Designing a small binder for a FADD-like protein

A tryptophan near the end of the target chain is the site's most distinctive residue: a broad aromatic ring on a loop, in a site that also offers a short strand and charged helices. The target is a FAS-associated death domain protein-like sequence from Euarchontoglires, possibly a single domain, and the binder is a 94-residue miniprotein.

Target sequence: TALYCSAPSFLDLRAAFDIVCDHIGRDWRRLARQLKVSDTRIDGIEERYPRSLMERVRESLRIWKDAEREKATVERLVEALRACQMNLVADLVEEEQQARASRRESEAVSSMSWD

Starting binder: SNLEAAANFLANAFKGISKEELKEKKKIMLEMVKEEPELLKFFKDLFDAAIKDPTFENIKKVFKKAEAIFKVDVKGNTLYMDFGDDGIMVFRKD

Here is the predicted structure of the unmutated complex.
């Protein structure tokens, strides 16, 4: 019996979320819609966190991650950011991902398979 | 329960893996999570139990001790372990 393990974007997703939360401006709704968060949920997020942009963005990302499970990867987040014309934020996320990948080549693997 | 199903899934899978291969997989896993103390402890305990005696009860005990750090879901030959903001690990048997 073979056992395979895959952990796409494991431990990388938190770093990406932190960057998005720190740099997304007032257009957070565009990102949330791009991530397939429903208009009903977006309205609820705004009602719940009317004074904290950071909390609205973080909740949107959490909803997306919970809905997509293993499909919620840093690569897909970058694609969503670019589709929203948030290219500076996407660049920051990609730069962090590249730095983390460089560290992994000398230290550890963020994704693995067992046969 | 979901926890019991997940423990059974891994116990059965671990029984089919040699102790030498389990030690290699342990090394890879611990390096991946080395900067996260709670994950490091869980995976160390998990692989130590698997190497020593991978019974359902031994694996279940490890899962129970760490149940606060993850949610689990078994669908067919696939185990999803959701560590919240840390991400999801997917285990699959062939």
């Amino acid at each position: 019996t073979a056992l395979y393990c895959s952990a796409p974007s494991f431990l990388d997703l938190r770093a990406a979320f932190d960057i998005v939360c720190d740099h997304i401006g007032r257009d957070w709704r565009r990102l949330a819609r791009q991530l397939k968060v429903s208009d009903t949920r977006i309205d609820g997020i705004e009602e719940r966190y009317p004074r904290s942009l950071m909390e609205r963005v973080r909740e949107s990302l959490r909803i997306w991650k919970d809905a997509e499970r293993e499909k919620a990867t840093v690569e897909r987040l970058v694609e969503a950011l670019r589709a929203c014309q948030m290219n500076l934020v996407a660049d920051l996320v990609e730069e962090e991902q590249q730095a983390r990948a460089s560290r992994r080549e000398s230290e550890a693997v963020s994704s693995m398979s067992w046969d | 329960s979901n926890l019991e199903a997940a423990a059974n899934f891994l116990a059965n899978a671990f029984k089919g893996i040699s102790k030498e291969e389990l030690k290699e997989k342990k090394k890879i896993m611990l390096e991946m999570v080395k900067e996260e103390p709670e994950l490091l402890k869980f995976f160390k305990d998990l692989f130590d139990a698997a190497i020593k005696d991978p019974t359902f009860e031994n694996i279940k005990k490890v899962f129970k001790k760490a149940e606060a750090i993850f949610k689990v879901d078994v669908k067919g030959n696939t185990l999803y372990m959701d560590f919240g903001d840390d991400g999801i690990m997917v285990f699959r048997k062939d």

Every structure here, and every gain, loss or tie, is a computed estimate, not a measurement. All mutations are in the binder, and each mutant is compared with the incumbent, the best design so far.

1. Q: How do G87F and R92I fare together? A: The mutant comes out far behind in the prediction. In the incumbent's third strand, Gly87 grazes target Phe10 and the Arg92 backbone hydrogen-bonds to target Tyr4. The mutant cannot be placed reliably, and this pair alone cannot show which mutation is responsible.

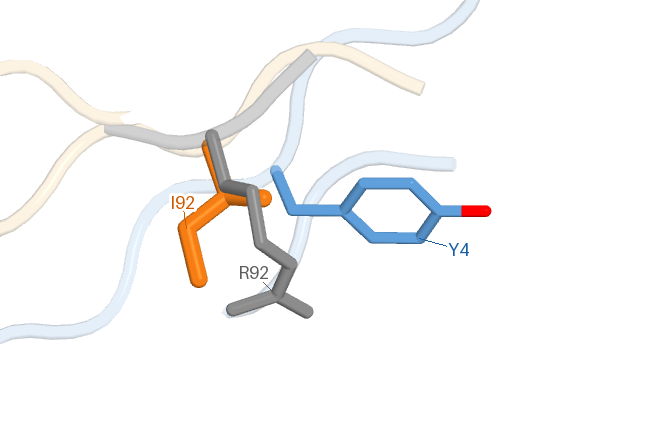
R92I near target Tyr4, with the mutant laid onto the earlier pose; close-ups show old side chains gray, new ones orange and target residues blue. Only one of the repeated predictions is pictured each time, with dashes for its possible hydrogen bonds; the text follows the consensus of the predictions, so the two can differ.

2. Q: What happens with E35D and D85Y, both in loops? A: This mutant scores below the incumbent. Position 35 makes no lasting target contact with either acid. Binder Asp85 brushes target Leu13 and Arg14, whereas the tyrosine rests against target Lys65. The salt bridge from binder Asp73 to target Arg69 also disappears.

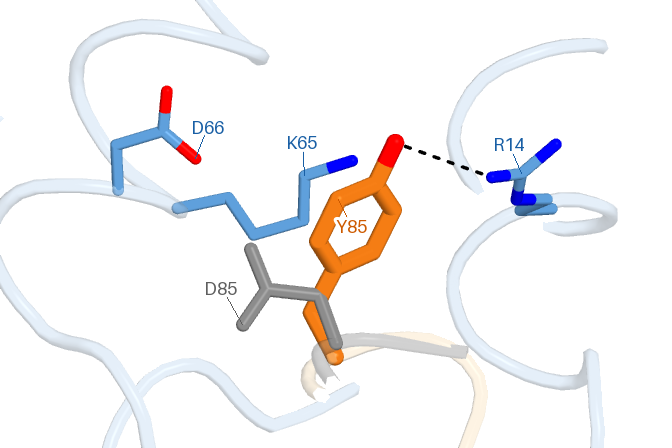
D85Y with target Arg14, Lys65 and Asp66, the old binder laid onto the new pose.

3. Q: What does D85Y do alone? A: It comes out behind, so E35D is not needed for the loss. The ring again lies on target Lys65, and binder Asp82 and Asp73 lose their salt bridges to target Lys65 and Arg69. A bulky, neutral residue may suit this positively charged neighborhood poorly.

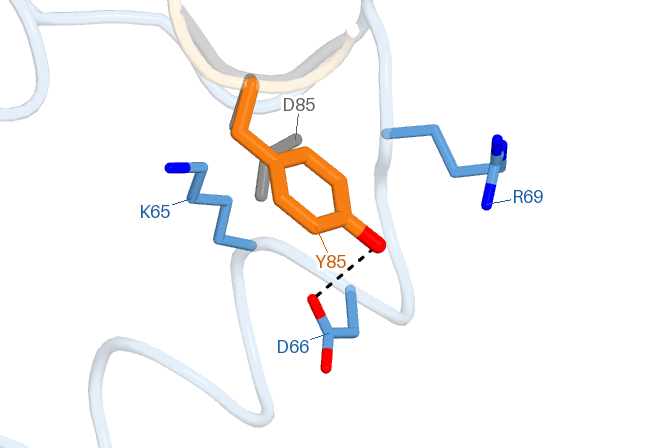
D85Y with target Lys65, Asp66 and Arg69, the old binder laid onto the new pose.

4. Q: What follows from I88L with F91M? A: The prediction puts the pair behind. In the incumbent's third strand, Ile88 leans on target Arg69, while Phe91 nestles among target Leu3, Cys5 and Trp114. No dependable pose emerges. Methionine may fill that nonpolar patch less well than a ring, but neither mutation is isolated.

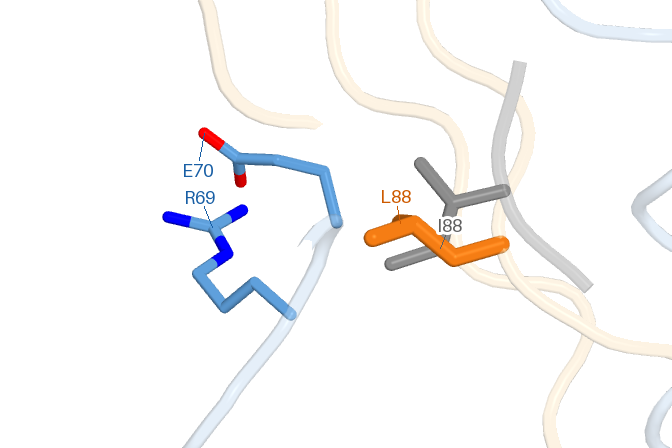
I88L beside target Arg69 and Glu70.

5. Q: How does L22I with R92K compare? A: The two designs score about level, and the incumbent stays. Position 22, in the second helix, has no persistent target contact either way. Binder Lys92 keeps the hydrogen bond to target Tyr4, plausibly because that bond needs only backbone atoms.

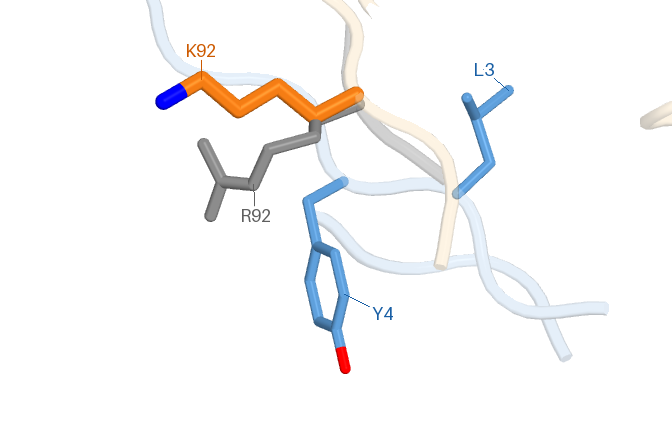
R92K beside target Leu3 and Tyr4.

6. Q: Where does I88V with F91W land? A: It scores below the incumbent. Its placement is uncertain, so no new contacts can be read. Valine offers target Arg69 less surface, and tryptophan may crowd target Leu3, Cys5 and Trp114; either could matter.

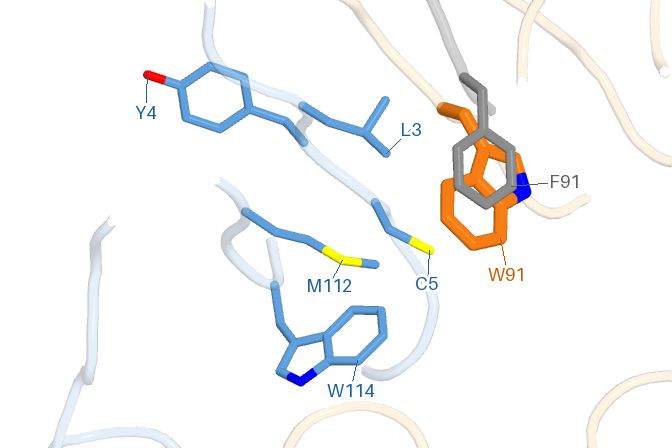
F91W among target Leu3, Tyr4, Cys5, Met112 and Trp114.

7. Q: What is the effect of G87F by itself? A: It falls far behind in the prediction, without a trustworthy pose. This mutation therefore suffices for a loss like the first mutant's, leaving R92I unjudged. Glycine probably allows a close approach to target Phe10, or a backbone shape, that phenylalanine cannot.

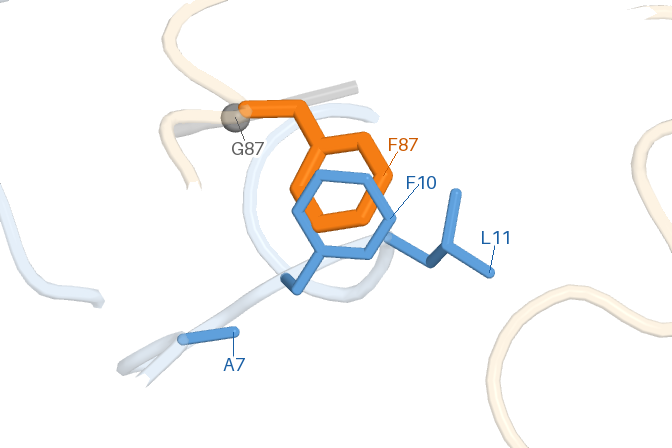
G87F near target Ala7, Phe10 and Leu11, the mutant laid onto the earlier pose.

8. Q: What about M29R, in the second helix? A: The score is essentially unchanged. The methionine lies against target Met112 and Trp114; the arginine meets target Cys5 instead. Binder Lys25 and Phe47 lose Trp114, while binder Arg92 gains a salt bridge to target Glu70. These shifts may offset one another.

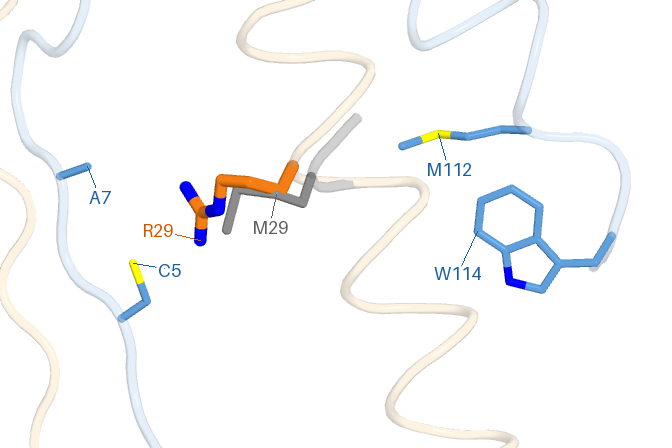
M29R with target Cys5, Ala7, Met112 and Trp114.

9. Q: How does G84E, in the second strand, perform? A: It roughly ties with the incumbent. Glycine and glutamate both only skim target Lys65. The added acid forms no salt bridge there, which may be why the opposite charge brings no benefit.

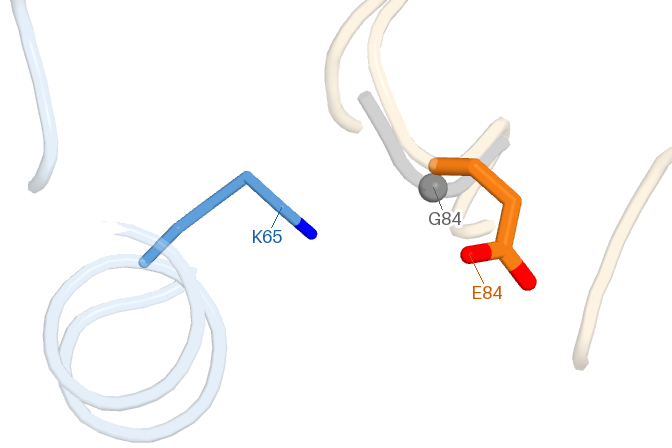
G84E beside target Lys65.

10. Q: What comes of L10V with M89F? A: This mutant scores far below the incumbent. Binder Leu10, in the first helix, lightly touches target Leu3, and binder Met89, in the third strand, fits against target Ala7 and Phe10. The mutant has no convincing pose. A rigid ring might not fit where methionine bends, though L10V could also contribute.

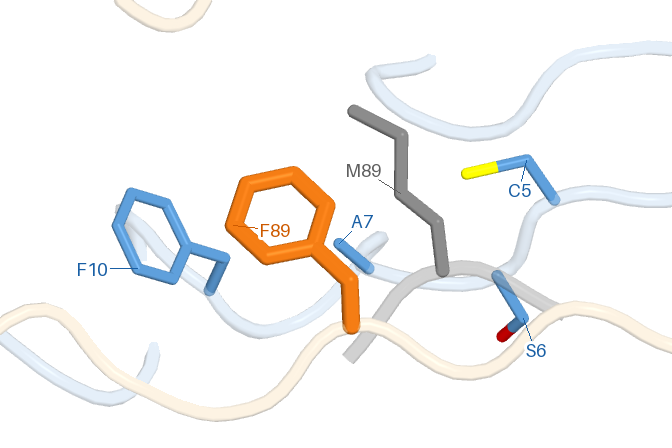
M89F with target Cys5, Ser6, Ala7 and Phe10.

11. Q: What does M32L do in the second helix? A: It comes out about even. The methionine contacts target Val109 and Ser110, whereas the leucine settles on target Phe10. The salt bridge from binder Glu36 to target Arg14 is lost. The position seems to accept either nonpolar side chain.

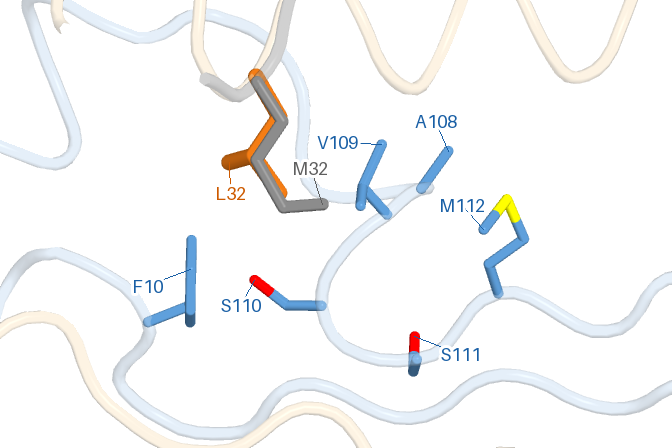
M32L with target Phe10 and the stretch from Ala108 to Met112.

12. Q: How does A13L, in the first helix, fare? A: It comes out behind in the prediction. The small alanine sits against target Leu3, and with leucine the complex has no reliable arrangement. The larger side chain likely overfills a snug space.

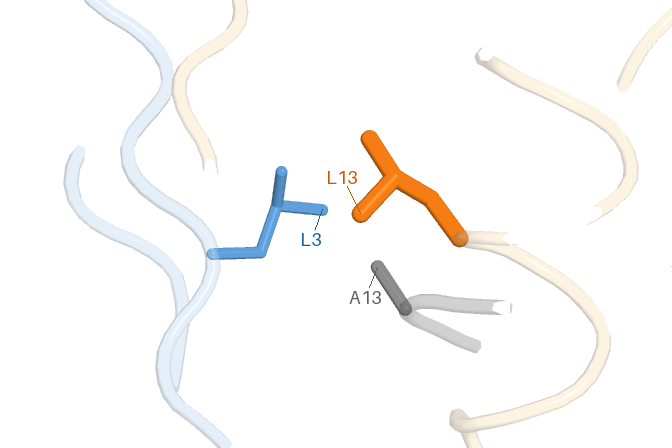
A13L beside target Leu3.

13. Q: What results from K25Q with V90P? A: The pair scores far below the incumbent. Binder Lys25 lies along target Trp114; binder Val90 touches target Glu70 and makes a backbone hydrogen bond with target Ser6. The mutant's pose is unresolved. Proline lacks an amide hydrogen and could disrupt strand pairing, but K25Q's share is unknown.

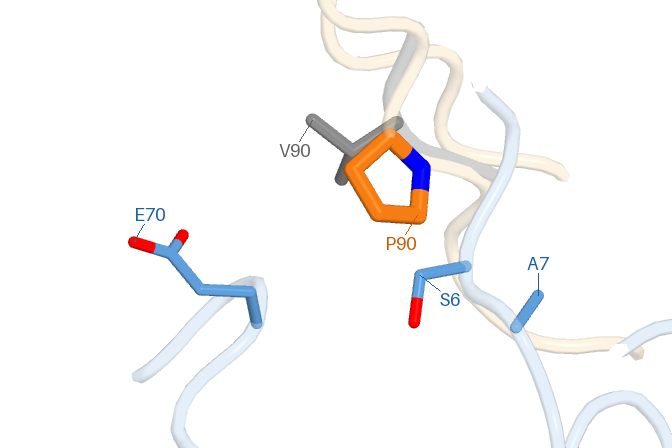
V90P with target Ser6, Ala7 and Glu70.

14. Q: How does E35D with I88F compare? A: The mutant comes out ahead in the prediction and becomes the incumbent, carrying both mutations forward. Binder Asp35 still has no stable target contact. Where binder Ile88 meets only target Arg69, phenylalanine spreads across target Lys65, Arg69 and Glu70. A flat ring can cover the hydrocarbon stems of these charged residues, a plausible explanation, although I88F is never tested alone.

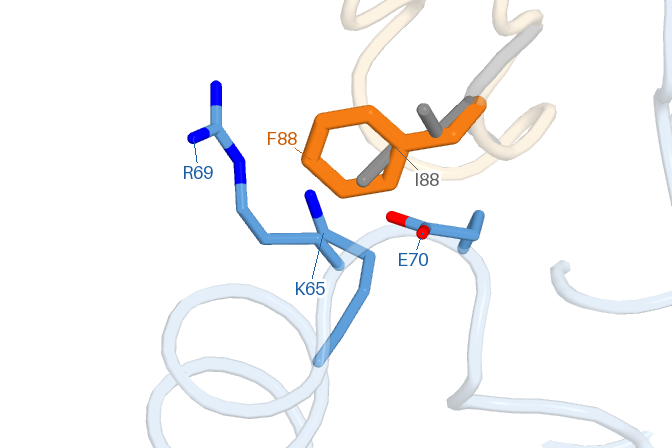
I88F with target Lys65, Arg69 and Glu70.

15. Q: What happens when D85E is added? A: It scores far above the incumbent and takes its place. In the preceding design, binder Asp85 rests on target Arg14 and shares a backbone hydrogen bond with it. Glutamate keeps these contacts, also lies against target Phe17, Arg58 and Arg62, and forms salt bridges with the latter arginines. Its extra methylene apparently brings the charge within their reach. Elsewhere, binder Lys34 gains a salt bridge to target Glu107.

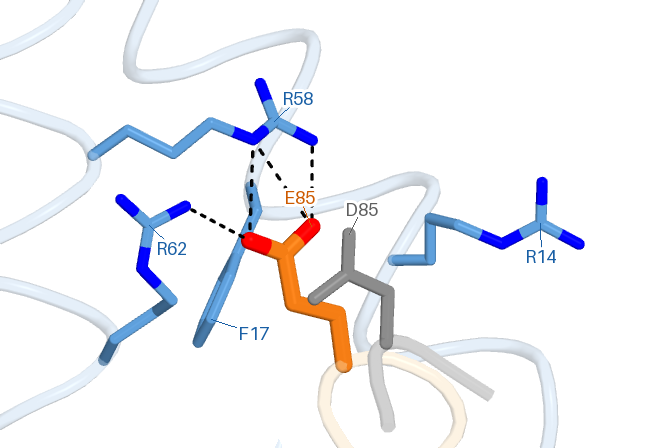
D85E with target Arg14, Phe17, Arg58 and Arg62.

16. Q: Where does L39I with E85Y land? A: It comes out far behind the incumbent. In the binder's third helix, isoleucine only grazes target Phe10, which the leucine presses against. Binder Tyr85 still touches target Arg14 and Phe17 but loses the backbone hydrogen bond and the salt bridges to target Arg58 and Arg62. The missing charge probably matters, though the two mutations' effects are not separated.

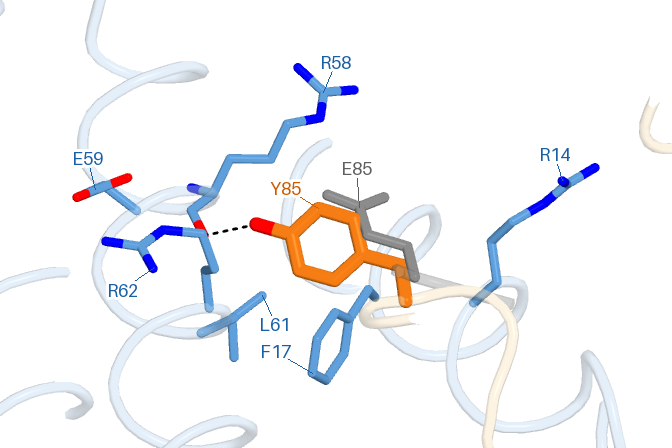
E85Y with target Arg14, Phe17, Arg58, Glu59, Leu61 and Arg62.

17. Q: What is the effect of D86W, in the third strand? A: The mutant scores below the incumbent. Tryptophan keeps the backbone hydrogen bond to target Leu11 and lies against target Phe10, Leu11 and Arg14, but gives up the aspartate's salt bridge to Arg14. Binder Glu85 also packs less against target Arg58. Added nonpolar surface seems a poor trade for charge here.

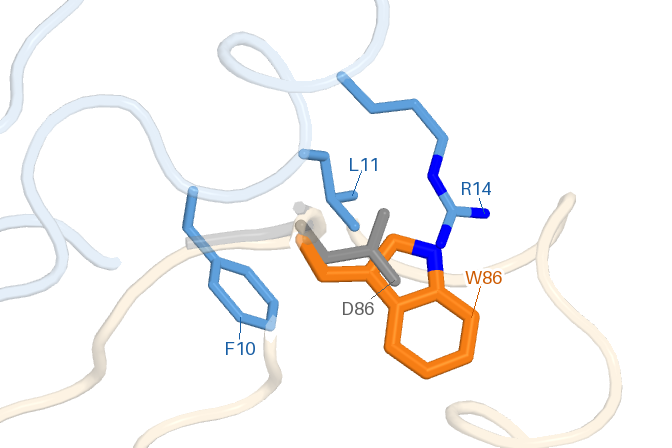
D86W with target Phe10, Leu11 and Arg14.

The best design overall is mutant 15, which carries E35D, D85E and I88F and scores far above the start, with a confidently predicted interface.

Final binder: SNLEAAANFLANAFKGISKEELKEKKKIMLEMVKDEPELLKFFKDLFDAAIKDPTFENIKKVFKKAEAIFKVDVKGNTLYMDFGEDGFMVFRKD

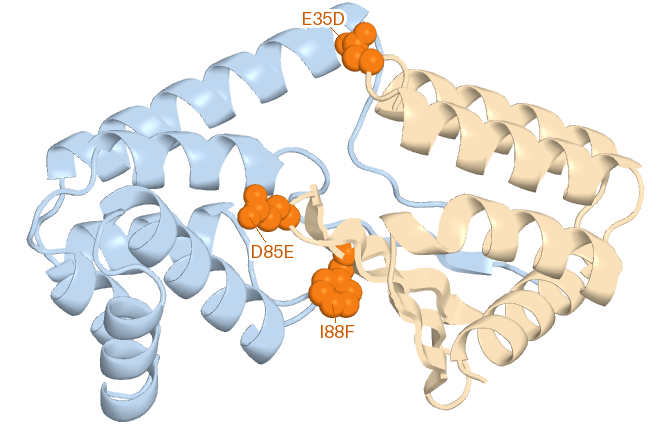
The final complex, target pale blue and binder pale orange, with side chains that differ from the start as orange spheres.

What does this target want? The predictions favor a binder whose third strand and neighboring loops make backbone hydrogen bonds to target Ala2, Tyr4, Ser6, Leu11 and Arg14. They favor acids facing the target's arginines: glutamate at binder position 85, long enough for Arg58 and Arg62, and aspartate at 86 for Arg14. The best design also places phenylalanine at 88 over target Lys65, Arg69 and Glu70, phenylalanine at 91 against target Leu3, Cys5 and Trp114, and nonpolar Leu39 and Met89 around target Phe10, though these choices are tested only in pairs.

Binder positions 29, 32 and 84 tolerate the changes tried. The predictions disfavor bulk at Gly87 and Ala13, and aromatic rings in place of the acids at 85 and 86. Proline at 90, within the paired strand, is also best avoided, on less direct evidence.